User: The target is a lipocalin-like domain-containing protein from Flavobacterium: MKKLAVLLMSIGLFVSSCSSNDNNDNDNGGGKQDVSIIGKWELTKRGNILNGTELLLPITPEGGCSNDQIDFLENGNYKEIQYEYVNSKCKEYNNDGTWSKSNNILKNKDVLNNEFIYEILRLDETTLRLKITNGNDNTIYALTEYTRK

The starting design is a 75-residue minibinder: SIAAVLYLLLRFLRKRMMKEGFREFSRRFGFVSPNPDDLTRRELKRQLRELLAYVKKHYPDDSETKRQLFFLIRQ

The two are predicted to dock like this:
Amino acid sequence: MKKLAVLLMSIGLFVSSCSSNDNNDNDNGGGKQDVSIIGKWELTKRGNILNGTELLLPITPEGGCSNDQIDFLENGNYKEIQYEYVNSKCKEYNNDGTWSKSNNILKNKDVLNNEFIYEILRLDETTLRLKITNGNDNTIYALTEYTRK
Amino acid sequence: SIAAVLYLLLRFLRKRMMKEGFREFSRRFGFVSPNPDDLTRRELKRQLRELLAYVKKHYPDDSETKRQLFFLIRQ
């Protein structure tokens, strides 16, 4: 187990350290306002942080399937739809759970009470960018970015 | 291109790691489960979440196993 994990982290770091198209010089401080996380979001990018730089790559689902999406409801529930290209068809997986947000911390809890804790790096009218923070471990895709639907 | 080949290799190796970890921990804790070789990536992640919940319930003091399962779920 540990040998394979070390190998994967080494390969992931090499691939992630190749040239990046990170063009996030956007100024999201215009009008400094609290934007609601409520609503539907489409998972459009994923990546990692290397040497303090966010490196995000577009997600192009296999087989032309839809991007994964999550709907944050006012009642504290979320509904997630994930897609996977299986046997030339786009298979749909529905995952529900609860969410809470305090300051820049988002906590999602699935129906099995597994908790996923994120730091919100960006939240505006179009973009939700998350860094997973629980587990204190090395993950290849620590960053996920959603675009509001 | 080289980047596309490395991406596909990394994706294959991550799934292999998830399968091996699932098999090892399922056997160790007697978790009755589908053969991971018959599961898609999404199905395997769902099974890993089930296994994590099982370990949290029945082996709450095994923090290292919980941490490793959480790592596998995120691959």
């Amino acid at each position: 187990m540990k040998k394979l994990a070390v190998l994967l982290m080494s390969i992931g770091l090499f691939v992630s350290s190749c040239s990046s198209n990170d063009n996030n010089d956007n100024d999201n401080g215009g009008g400094k306002q609290d934007v609601s996380i409520i609503g539907k979001w489409e998972l459009t990018k994923r990546g990692n942080i290397l040497n303090g730089t966010e490196l995000l790559l577009p997600i192009t689902p296999e087989g032309g399937c839809s991007n994964d999406q999550i709907d944050f409801l006012e009642n504290g529930n979320y509904k997630e739809i994930q897609y996977e290209y299986v046997n030339s068809k786009c298979k749909e997986y529905n995952n529900d759970g609860t969410w809470s947000k305090s300051n820049n911390i988002l906590k999602n809890k699935d129906v099995l009470n597994n908790e996923f804790i994120y730091e919100i790096l960006r939240l505006d009218e179009t973009t939700l960018r998350l860094k997973i923070t629980n587990g204190n471990d090395n993950t290849i895709y620590a960053l996920t970015e959603y675009t509001r639907k | 291109s080289i980047a596309a080949v490395l991406y596909l290799l990394l994706r294959f190796l991550r799934k292999r790691m998830m399968k091996e970890g699932f098999r090892e921990f399922s056997r160790r804790f007697g978790f009755v489960s589908p053969n991971p070789d018959d599961l898609t990536r999404r199905e395997l992640k769902r099974q890993l979440r089930e296994l994590l919940a099982y370990v949290k319930k029945h082996y709450p003091d095994d923090s290292e196993t919980k941490r490793q399962l959480f790592f596998l779920i995120r691959q």

Where do they meet?

Advisor: Binder helix 1 lies against a hydrophobic target helix bearing Leu4, Leu8 and Ile11. Helix 2 crosses more polar strands around target Glu84, Tyr93 and Asn114, and helix 3 covers target Phe116, Ile132 and the following loop. Every structure and binding effect described here is a computational prediction, not a measurement.

User: Take the best design so far as the parent sequence for each mutant. What does methionine in place of Leu72 do?

Advisor: Predicted affinity stays about the same, so leucine is kept. In helix 3, Leu72 rests against target Met1, whereas methionine finds no lasting partner. That contact therefore seems dispensable.

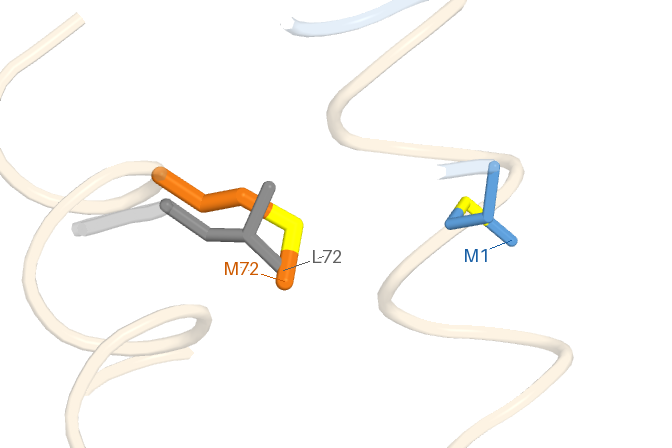
Methionine (new, orange) in place of Leu72 (old, gray), with target Met1 in blue. Only one of the repeated predictions is pictured each time, with dashes for its possible hydrogen bonds; only those that persist from model to model count as bonds in the text.

User: And leucine in place of Ala53, in helix 2?

Advisor: Predicted affinity falls sharply. Alanine only grazes target Leu112 and Asn114, and the mutant cannot be placed reliably on the target. There may be too little room here for a larger side chain.

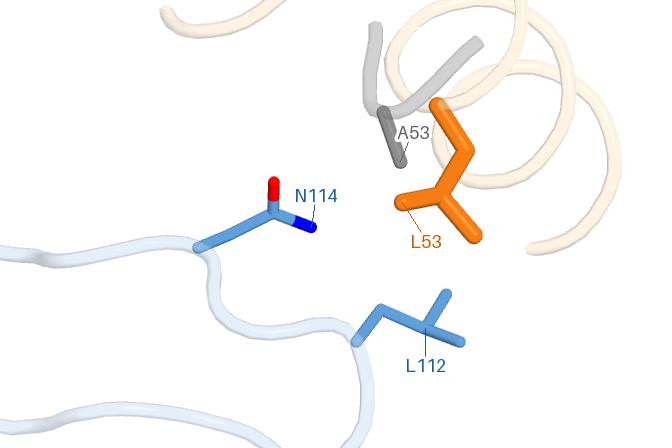
Leucine in place of Ala53, with target Leu112 and Asn114.

User: What about isoleucine in place of Met17, in helix 1?

Advisor: The modelled interaction gets weaker. Methionine lies against target Leu4, Ala5 and Leu8, while isoleucine reaches only Leu8. Binder Leu10, Arg11 and Leu13 also lose contacts, suggesting that the shorter, branched side chain unsettles how the helix sits.

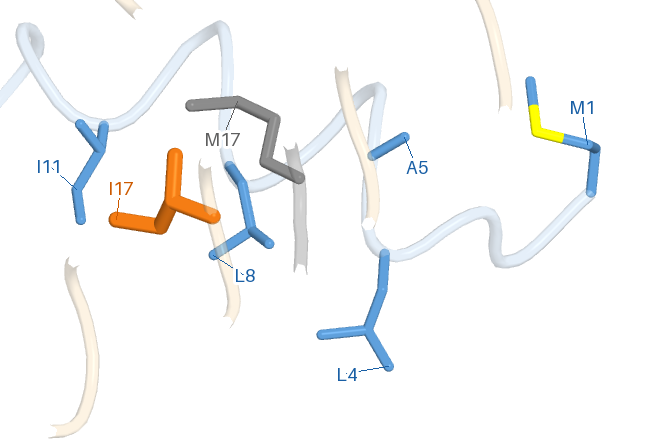
Isoleucine in place of Met17, with target Leu4, Ala5 and Leu8.

User: How does methionine in place of Leu10 fare?

Advisor: It comes out about level in the prediction and is not adopted. Leucine touches target Ile11, and methionine adds Gly12 and Val15 on the same target helix. Either hydrophobic side chain appears adequate, with no evident benefit from the wider contact.

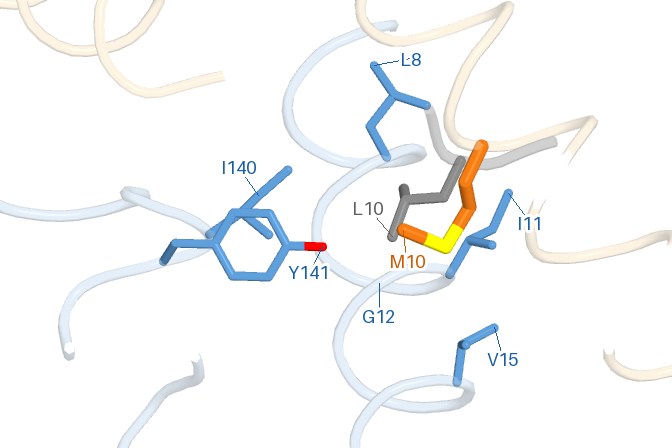
Methionine in place of Leu10, with target Ile11, Gly12 and Val15.

User: What happens with valine in place of Leu72?

Advisor: Predicted affinity decreases greatly, and no dependable bound arrangement emerges. Losing target Met1 is an unlikely explanation, since methionine gives up that contact harmlessly. Valine branches next to the backbone and suits helices less well than leucine or methionine, so it may disturb helix 3.

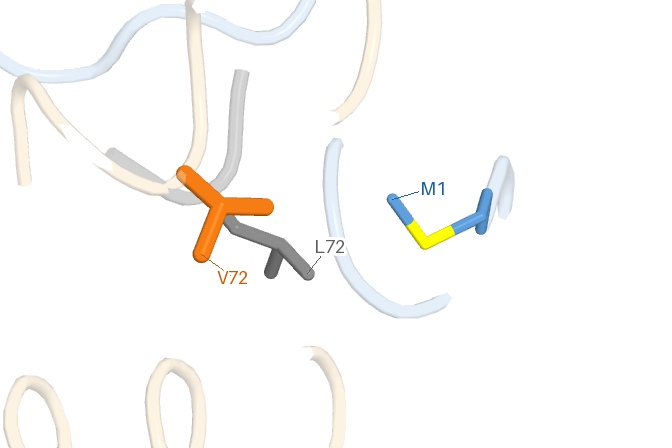
Valine in place of Leu72, with target Met1.

User: And tyrosine in place of Arg42, early in helix 2?

Advisor: This is expected to hurt. Tyrosine preserves the contacts with target Gln82, Glu84 and Tyr93, but the salt bridge to target Asp68 becomes a hydrogen bond. That acidic partner probably prefers a positive charge to a neutral hydroxyl.

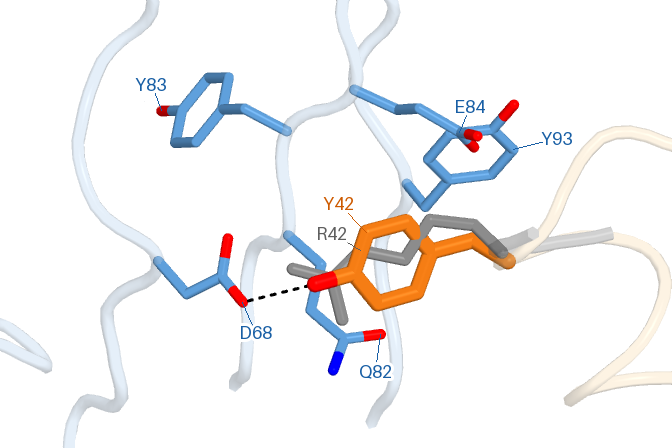
Tyrosine in place of Arg42, with target Asp68, Gln82, Glu84 and Tyr93.

User: What does glutamate in place of Leu13 do in helix 1?

Advisor: The modelled interaction gets much weaker. Leucine sits against target Leu8, while glutamate holds no consistent contact, and binder Leu10 and Met17 lose packing too. A charged group is probably a poor match for this hydrophobic face.

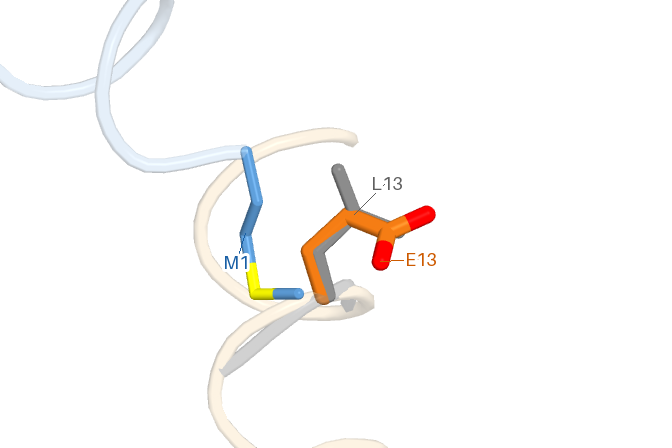
Glutamate in place of Leu13, with target Met1 and the parent overlaid on the mutant's pose.

User: What about lysine in place of the binder's Arg46, in helix 2?

Advisor: Predicted affinity decreases. Arginine lies on target Tyr93 and hydrogen-bonds to target Asn95 and the backbone of Asn94; lysine sustains none of this. The charge is unchanged, so arginine's flat tip with its several hydrogen-bond donors is likely what matters.

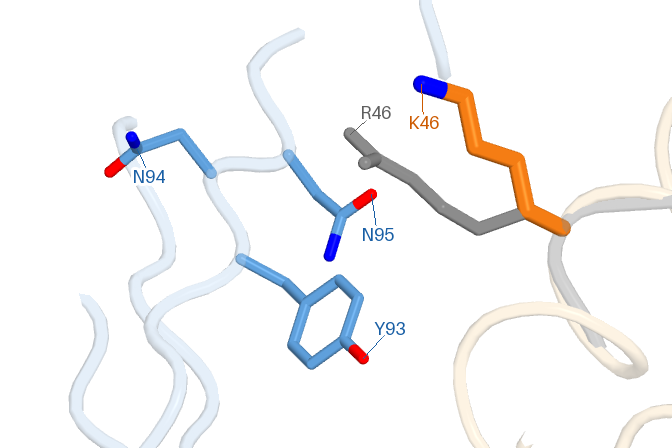
Lysine in place of binder Arg46, with target Tyr93, Asn94 and Asn95.

User: And asparagine in place of Arg11?

Advisor: The mutant comes out far behind in the prediction. The salt bridge from helix 1 to target Glu62 disappears, and short, neutral asparagine supplies no substitute. Binder Arg41 also comes near target Arg46, which may add repulsion between positive charges.

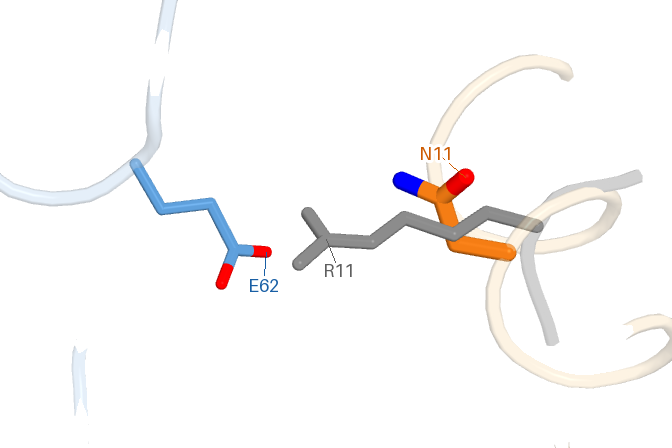
Asparagine in place of Arg11, with target Glu62.

User: How does proline in place of Leu13 fare?

Advisor: Predicted affinity falls steeply. Leucine's contact with target Leu8 has no trustworthy counterpart, because the mutant's placement is uncertain. Proline lacks the backbone hydrogen-bond donor a helix uses and probably distorts helix 1.

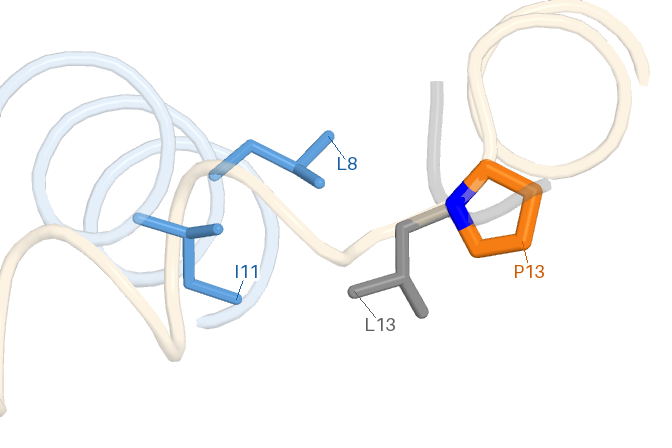
Proline in place of Leu13, overlaid on the parent's pose, with target Leu8 and Ile11.

User: What about tyrosine in place of Phe71, in helix 3?

Advisor: Predicted affinity is essentially unchanged, and phenylalanine stays. It touches target Asn138, while tyrosine also meets target Ala5, Asn136 and Thr139. This largely polar patch seems to accept either aromatic ring.

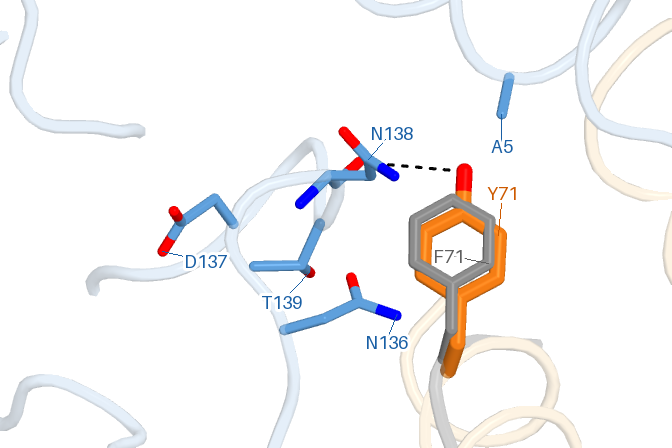
Tyrosine in place of Phe71, with target Ala5, Asn136, Asn138 and Thr139.

User: And arginine in place of Leu10?

Advisor: This replacement is expected to hurt badly. Arginine leaves target Ile11 and only brushes target Ile140 and Tyr141, while binder Leu6, Leu13 and Met17 lose contacts with the target helix. Since methionine is tolerated, the trouble is probably charge on a hydrophobic face.

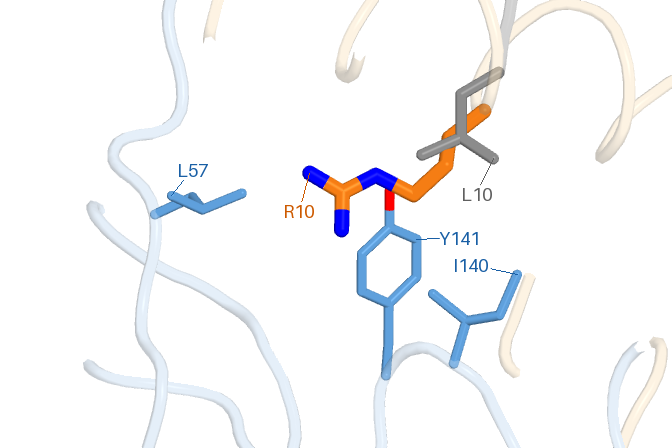
Arginine in place of Leu10, with target Ile140 and Tyr141 and the parent overlaid on the mutant's pose.

User: What does alanine in place of Arg49 do in helix 2?

Advisor: The modelled interaction gets far weaker. Arginine forms a salt bridge with target Asp110, leans on target Phe116 and shares a backbone hydrogen bond with target Asn114. Alanine scarcely reaches target Leu112 and Asn114, so both length and charge may count here.

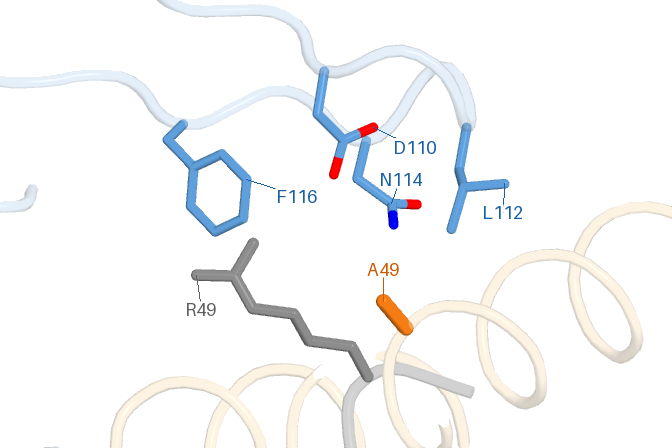
Alanine in place of Arg49, with target Asp110, Leu112, Asn114 and Phe116.

User: And phenylalanine in place of Glu43, in the same helix?

Advisor: Predicted affinity decreases sharply, with no convincing model of the complex. Glutamate pairs with target Lys91 and rests on target Tyr93. A bulky, uncharged ring cannot form that salt bridge, a plausible cause of the decline.

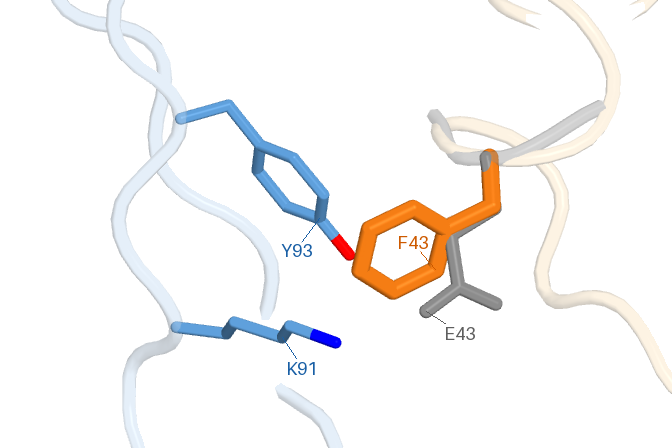
Phenylalanine in place of Glu43, overlaid on the parent's pose, with target Lys91 and Tyr93.

User: What about phenylalanine in place of Glu24, in helix 1?

Advisor: It comes out far behind in the prediction, and its position on the target is unresolved. Glu24 has no persistent partner on the target, so the contacts do not explain this result.

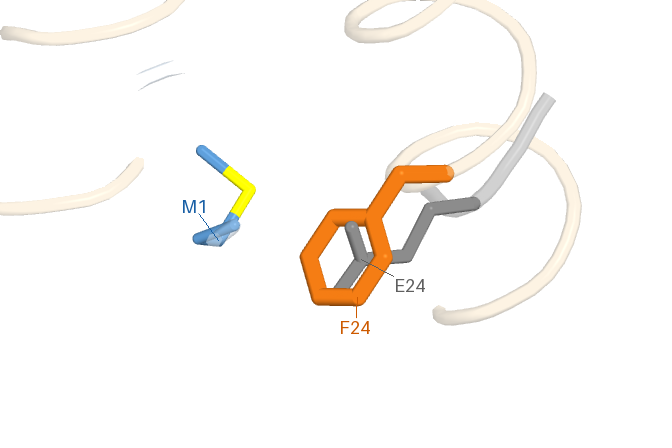
Phenylalanine in place of Glu24, with target Met1.

User: How does arginine in place of Lys56, in helix 2, fare?

Advisor: Predicted affinity rises, and this mutant becomes the parent sequence. The hydrogen bond to target Asn114 remains, while the one to the target backbone shifts from Asn113 to Leu112. Arginine's longer reach and broader tip may fit this turn better, even though binder Phe70 loses touch with target Ile132.

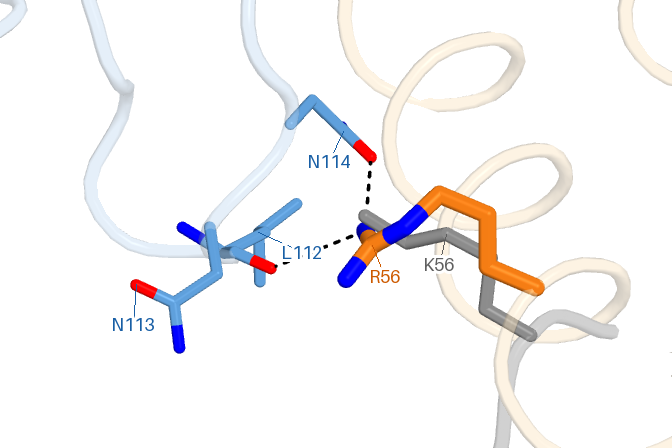
Arginine in place of Lys56, with target Leu112, Asn113 and Asn114.

User: And glutamate in place of Gln75, at the binder's C-terminus?

Advisor: Predicted affinity falls, so glutamine stays. Glutamine only skims target Ile140, whereas glutamate gains a salt bridge with target Arg46. However, binder Arg11 now sits near that same positive residue, and binder Arg46 and Arg74 lose hydrogen bonds to the target backbone at Asn94 and Tyr141, respectively. These costs may outweigh the new pairing.

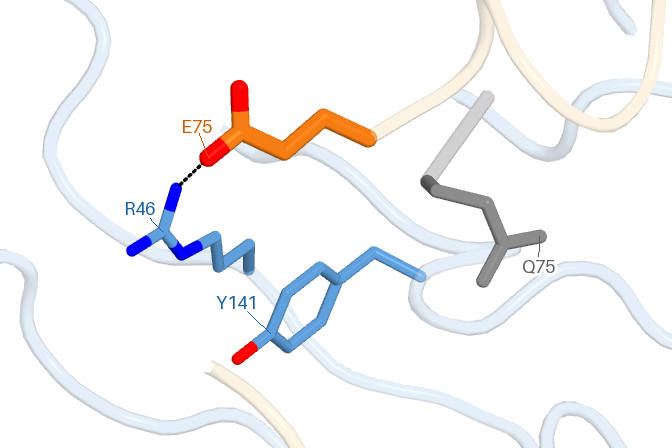
Glutamate in place of Gln75, with target Arg46 and Tyr141 and the parent overlaid on the mutant's pose.

User: What happens with lysine in place of Glu43?

Advisor: The modelled interaction gets much weaker, and the binder finds no reliable placement. Lysine would put a positive charge where glutamate pairs with target Lys91. Together with the phenylalanine mutant, this suggests that the position needs its negative charge.

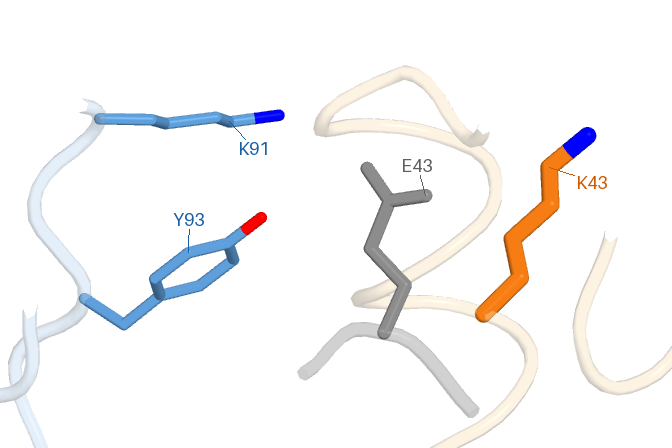
Lysine in place of Glu43, overlaid on the parent's pose, with target Lys91 and Tyr93.

User: What about methionine in place of Arg74, in helix 3?

Advisor: Predicted affinity increases, and the replacement is carried forward. In the parent sequence, arginine touches target Ile132 and Thr139 and hydrogen-bonds to the backbone of target Tyr141. Methionine instead settles against target Phe116 and Ile132. Binder Phe70 regains target Ile132, and binder Arg56 adds packing against target Asn114. A flexible nonpolar side chain seems to suit this hydrophobic patch well enough to offset the lost hydrogen bond.

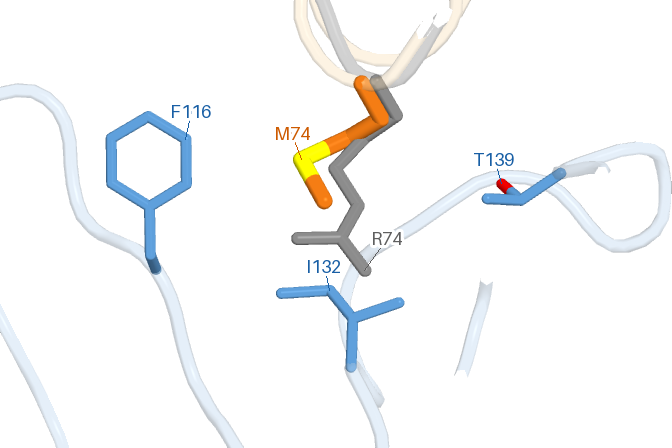
Methionine in place of Arg74, with target Phe116, Ile132 and Thr139 and the parent overlaid on the mutant's pose.

User: Which design is best overall?

Advisor: The one with arginine in place of Lys56 and methionine in place of Arg74. It comes out far ahead of the starting design in the prediction, and its interface is modelled with confidence.

Its sequence is: SIAAVLYLLLRFLRKRMMKEGFREFSRRFGFVSPNPDDLTRRELKRQLRELLAYVRKHYPDDSETKRQLFFLIMQ

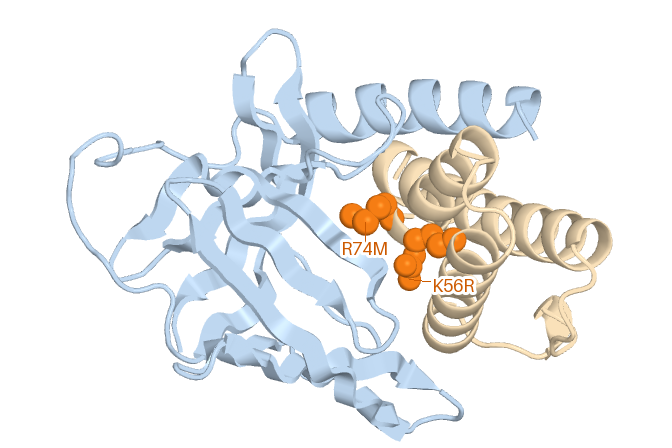
The whole final complex, with the target pale blue, the binder pale orange, and binder Arg56 and Met74 as orange spheres.

User: What does this target want from a binder?

Advisor: On helix 1, the predictions favor hydrophobic side chains facing the target helix: leucine or methionine at 10, leucine at 13 and methionine at 17. Beside them, Arg11 supplies a positive partner for target Glu62.

On helix 2, they favor matched charges, with binder Arg42, Glu43 and Arg49 opposite target Asp68, Lys91 and Asp110. Arginine is preferred over lysine at binder positions 46 and 56, where it hydrogen-bonds to the target's backbone and asparagines.

On helix 3, they favor nonpolar cover for target Phe116 and Ile132, with Met74 joining binder Phe70 and Ile73. Either phenylalanine or tyrosine serves at 71.

They argue against charge at binder positions 10 and 13, proline at 13, isoleucine or valine at 17 and 72 respectively, added bulk at 53, and phenylalanine at 24. They also argue against breaking the existing salt bridges, or adding one at the expense of other contacts, as glutamate does at 75.